# Reshaping a minibinder for a cobalamin biosynthesis protein

The target was the bifunctional adenosylcobalamin biosynthesis protein from Roseobacteraceae.

Target sequence: MLPNLSLVLGGAASGKSLWAENHTLNSGLEPVYLATSRIFDDEIKIKINFHKKRRDHRWLNIEADAELQSALSQLQPTQAVLIDCATMWLTNQMMDEKDLQAAQADFLNAIRTCRAPVVVVSNEVGQGIVPDNAMARTFREAQGRLNIALADQADTVVLVTAGLPLVLKGTLA

Starting minibinder: DEIEEVTMSIKKRGHTIVIKITFIADDGYYTNATGTLTIYDKDGNIVREVEKSTDEDFDDLDDMLIFFMVSFLDIINDEIHQ

Modelled complex:
Amino acid sequence: MLPNLSLVLGGAASGKSLWAENHTLNSGLEPVYLATSRIFDDEIKIKINFHKKRRDHRWLNIEADAELQSALSQLQPTQAVLIDCATMWLTNQMMDEKDLQAAQADFLNAIRTCRAPVVVVSNEVGQGIVPDNAMARTFREAQGRLNIALADQADTVVLVTAGLPLVLKGTLA
Amino acid sequence: DEIEEVTMSIKKRGHTIVIKITFIADDGYYTNATGTLTIYDKDGNIVREVEKSTDEDFDDLDDMLIFFMVSFLDIINDEIHQ
């Protein structure tokens, strides 16, 4: 049984996304992939031109605009949604010059009210300091706060390193 | 061994912001990544161009995109709010 909220953390080259995909698929529910890379604003368009072969026909693919609530509110308890990823979502909020505290609250509320089990992938940005520019520092601090808030709300928290899960909270039953 | 390319384009405050990333896709890994930020004004003139390379390997394309977007955020913000 997939818990209501699973948080999957990892660094670059950790295997976190593949692990989270398999975790979602193993639920036996209809897998929904929610991409966070879309911004539909007259002033902002993000186009990603590449071919990605990992996700196959088993996944229903949906795209989240800046408003995750509307995408998540339409899901059913027979589905399981993978949000890939909270870090890209945060980057989009910064590009939109959003109030990051308010945006975080809205993100957590959308997950809390979602009827489907939710699996969230997020970057573990480490404990290091990035002093080189103000925006990168703001990003790292906001990512840290988001990860703490997600972990607090999550039933299960897993850190993926070298493709292996370390359970930080909850259980993998 | 294949050289791949991803392009992100953002229009904001009368500017067109293009981030182009070239990399090697090798059996589920993305290596030798180089990102180029180009910012155009509303007349199509290049007002900023910056290149960044990294030795980081990525196993998730989104992590690579995030790395370069974050790396360029200050420059983007400074240019579009002048």

Every structure and binding outcome here is a prediction drawn from a modeled interface, not a measurement.

## The helix and the first strand

Carrying Arg13Asp/Leu73Lys, the modeled complex appeared about as stable as the starting design, which remained the reference. The binder's loop lost its salt bridge from Arg13 to target Glu97, while Lys73 on the helix formed a new one and let go of target Met94. The binder also shifted, and gains may have offset losses.

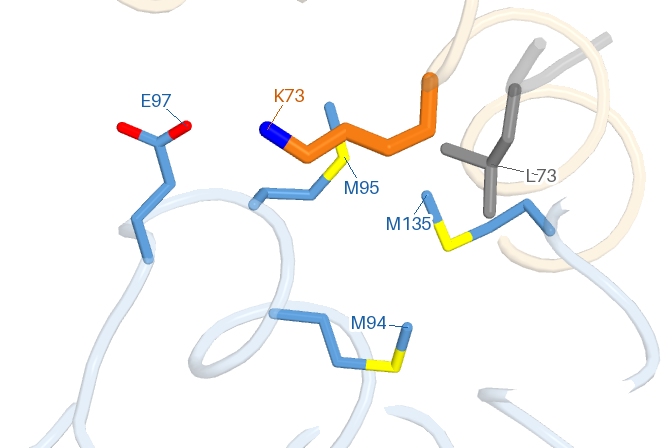
Leu73Lys beside target Met94, Met95, Glu97 and Met135, with the old side chain gray, the new one orange and target residues blue. Here and below, any dashes link polar atoms that lie close in one sampled model; the description keeps to bonds found in a majority of the models.

The Val6Ser/Leu61Phe/Val70Met variant was predicted to engage the target about as strongly as the reference and was not kept. On the first strand, Ser6 gave up valine's packing against target Ile48 and Phe50. On the helix, Phe61 traded target Phe50 for Ile44 and Ile48, and Met70 reached target Thr91 and Pro131, perhaps compensating.

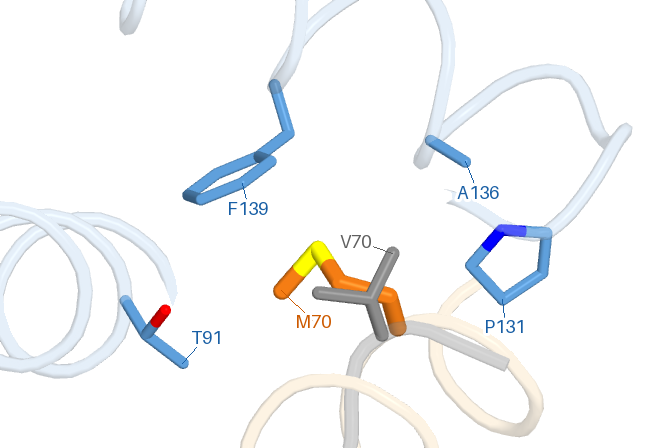
Val70Met with target Thr91, Pro131, Ala136 and Phe139.

With Met8Asp/Arg13Asn/Ile66Thr, predicted binding stayed put, and so did the reference. In a shifted pose, binder Asp8 met target Phe40, Asn13 lost the salt bridge to target Glu97, and the smaller Thr66 held target Thr87 but not Met88. The bridge from position 13 thus seemed dispensable, at least alongside these changes.

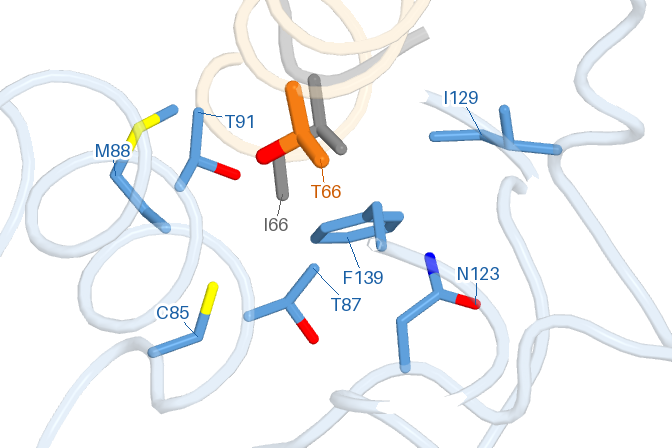
Ile66Thr among target residues including Thr87 and Met88.

Asp74Gln was predicted to be beneficial and became the reference. Like aspartate, this helix glutamine hydrogen-bonded to the target backbone at Ala134 and Met135. Elsewhere, binder Ser9, Lys12 and Asn77 gained contacts with target Phe40, Asp96 and Met135, respectively. A longer, neutral side chain may have held the target loop while letting the rest of the binder settle.

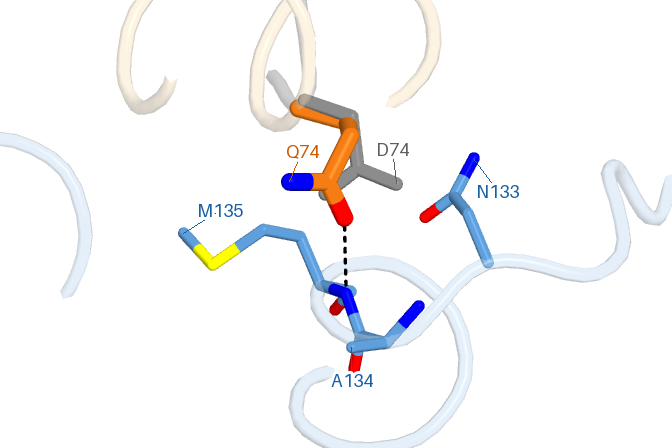
Asp74Gln beside target Asn133, Ala134 and Met135.

## Around the target's Asp84

With Thr7Trp/Asp60His/Asn77Trp, the modeled complex looked less stable than the reference, and the variant was dropped. His60, in a binder loop, replaced a like-charge pairing with target Asp84 by a hydrogen bond, but lost its bond to target Ser17. Binder Trp7 only grazed the surface, and Trp77 added contact with target Glu97. The pose moved and binder Asp63 lost its hydrogen bond to target Asn123, a plausible cost that could not be pinned on any one mutation.

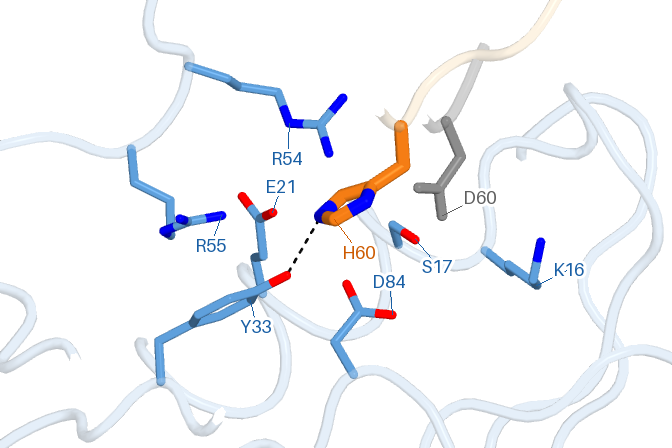
Asp60His among target residues including Lys16, Ser17 and Asp84.

The Asp62His/Gln74Ser variant was predicted to engage the target far less strongly than the reference and was discarded. On the helix, His62 gained a hydrogen bond to the backbone of target Asp84, but Ser74 lost the bonds to target Ala134 and Met135. Serine was probably too short to reach that loop, though the bulky histidine may have contributed too.

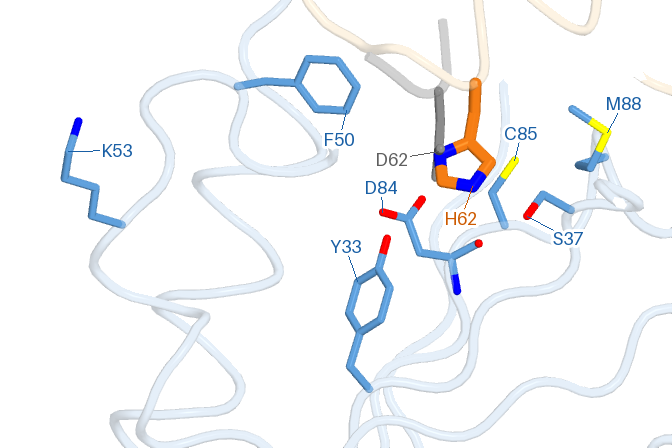
Asp62His among target residues including Asp84, Cys85 and Met88.

## The target's Asn92 to Glu97

With Ile10Tyr/Lys12Val, predicted binding rose sharply, giving a new reference. On the first strand, Ile10 had touched only target Met95, whereas Tyr10 also lay against Arg38 and Asn92 and hydrogen-bonded to the latter. Binder Val12 kept lysine's contact with target Glu97 but lost Asp96. Tyrosine's broad ring and hydroxyl plausibly suited this partly polar patch, although neither mutation was tried alone.

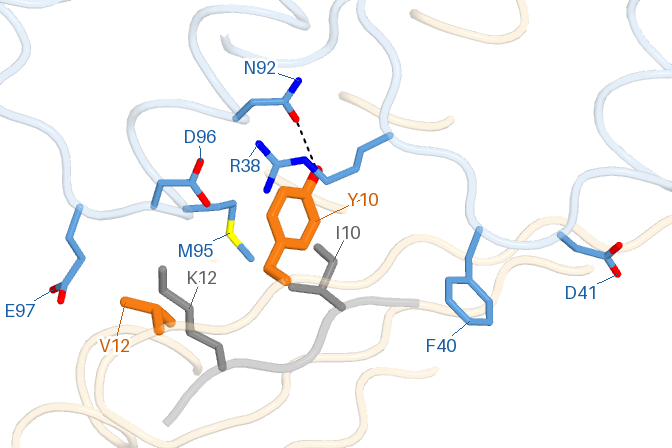
Ile10Tyr/Lys12Val with target residues including Arg38, Asn92, Met95 and Glu97.

Ile80His proved inconsequential in the predictions, so the reference stood. The helix histidine hydrogen-bonded to target Glu97, where isoleucine had simply rested. Neighboring binder His81 lost its own bond to that glutamate, so the interaction seemed merely to change hands.

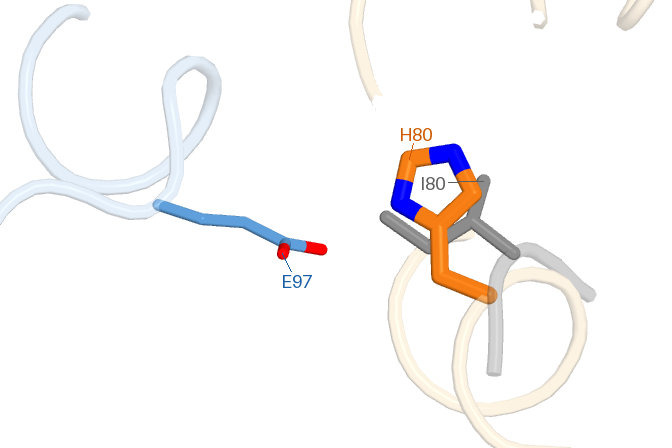
Ile80His beside target Glu97.

## Along the first strand and the start of the helix

Carrying Ser9Val/Asp62Asn, the modeled complex appeared more stable, and this variant became the reference. Binder Val9 settled against target Phe40, which serine had only brushed. Binder Asn62 removed a negative charge beside target Asp84 and hydrogen-bonded to its side chain and backbone. Either better nonpolar packing or relieved repulsion could explain the gain.

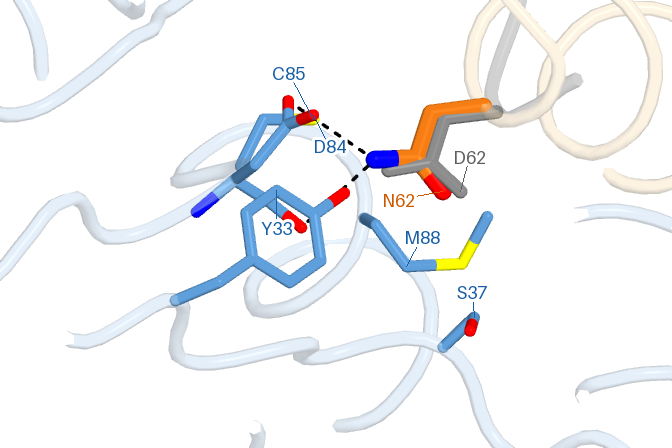
Asp62Asn with target residues including Asp84, Cys85 and Met88.

The Glu4Gln variant was expected to engage the target about as strongly as the reference and was set aside. This strand position lost a salt bridge to target Lys47 and a hydrogen bond to His51. Those interactions may have been worth little, as often happens when water competes for polar groups.

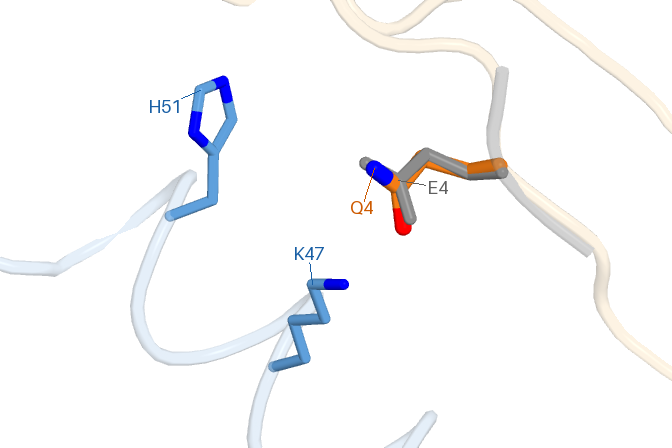
Glu4Gln beside target Lys47 and His51.

With Val12Trp, predicted binding fell steeply, so valine stayed. The binder's tryptophan kept contact with target Glu97, added a hydrogen bond to it and reached Met95. These contacts did not explain the loss, though the large, rigid ring may have been hard to accommodate.

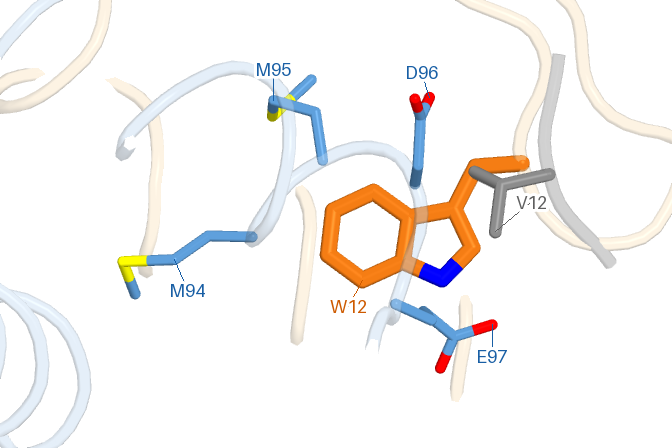
Val12Trp with target Met94, Met95, Asp96 and Glu97.

## The methionine-rich patch and the binder's strands

Val70Met, this time alone, was predicted to make little difference and was not kept. Either side chain rested on target Phe139, while neighboring binder Met69 exchanged target Met88 for Met95. The extra length apparently just rearranged the packing.

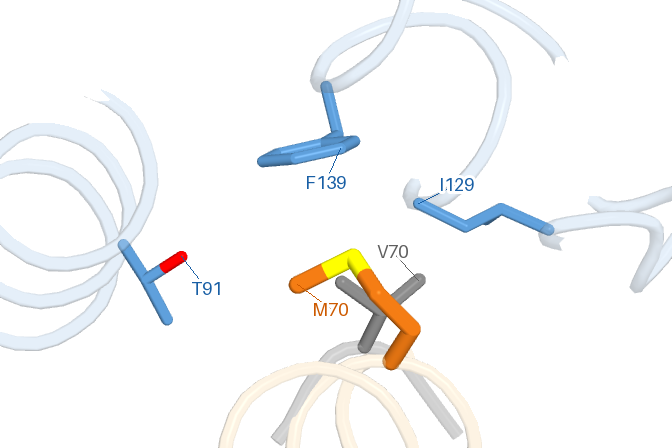
Val70Met with target Thr91, Ile129 and Phe139.

With Ala25Phe/Met69Ala/Leu73Met, the modeled complex appeared more stable, making this the reference. Phe25, on the second strand, reached target His51 where alanine had made no lasting contact. Binder Ala69 largely withdrew from target Met88 and Thr91, while Met73 spread across target Thr91, Met94, Met95 and Met135, of which leucine had by then touched only Met94. Shrinking one helix residue may have made room for another, but the mutations' separate contributions were not resolved.

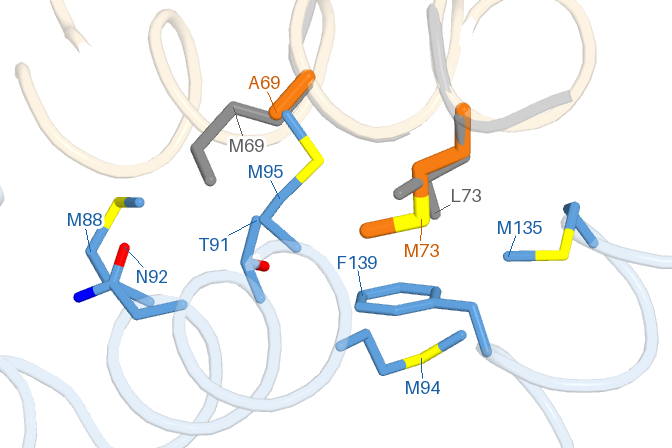
Met69Ala/Leu73Met among target residues including Met88, Thr91, Met94, Met95 and Met135.

The Val9Glu/Tyr30Trp variant was predicted to bind about as strongly as the reference, which was retained. Binder Glu9 still lay against target Phe40, and Trp30 on the third strand made firmer contact with target Lys52. Binder Asp59 lost its hydrogen bond to the backbone of target Gly15, possibly canceling any gain.

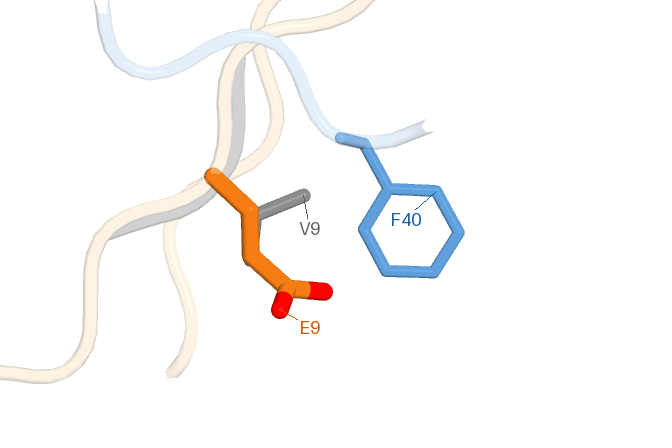
Val9Glu beside target Phe40.

With Met73Phe, predicted binding held steady, and methionine stayed. The ring covered the same target residues plus Phe139, while binder Asp59 again lost its bond to target Gly15. The patch seemed to accept either large hydrophobic side chain.

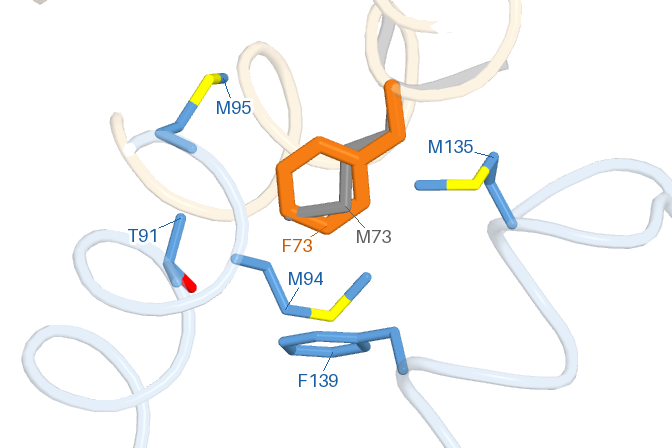
Met73Phe with target Thr91, Met94, Met95, Met135 and Phe139.

## The whole interface

The best design combined Ser9Val/Ile10Tyr/Lys12Val/Ala25Phe/Asp62Asn/Met69Ala/Leu73Met/Asp74Gln and was predicted to bind far better than the start.

Final sequence: DEIEEVTMVYKVRGHTIVIKITFIFDDGYYTNATGTLTIYDKDGNIVREVEKSTDEDFDDLNDMLIFFAVSFMQIINDEIHQ

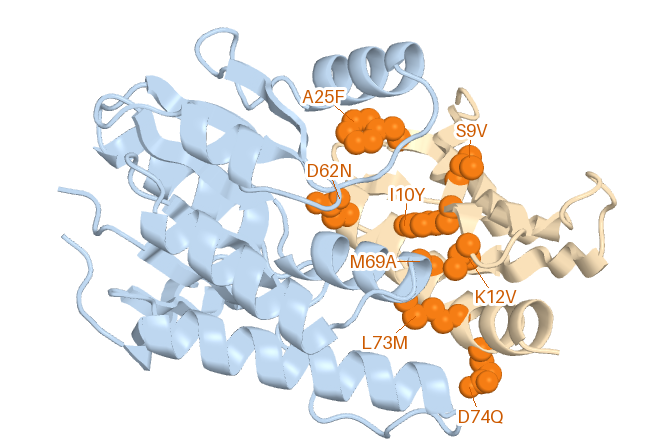
The final complex, with the target pale blue, the binder pale orange and side chains that differ from the start as orange spheres.

On the binder's helix, the predictions favored a hydrophobic face with polar anchors on either side. Leu65, Ile66 and Val70 covered target Thr87, Met88 and Phe139, while methionine or phenylalanine at 73, alongside a small Ala69, fitted the methionine-rich patch. On one side, neutral Asn62 paired with target Asp84, and Asp63 with target Lys16 and Asn123. On the other, Gln74, the only gain traced to a single mutation, held the target backbone at Ala134 and Met135.

On the strands, the favored combinations placed tyrosine at 10 against target Arg38, Asn92 and Met95, a compact valine at 12, a side chain able to cover target Phe40 at 9, and an aromatic ring at 25. The salt bridges from binder positions 4 and 13 seemed optional. The predictions argued against tryptophan at 12 and, less certainly because other mutations came along, against shortening Gln74 or disturbing the polar contacts of binder Asp60 and Asp63.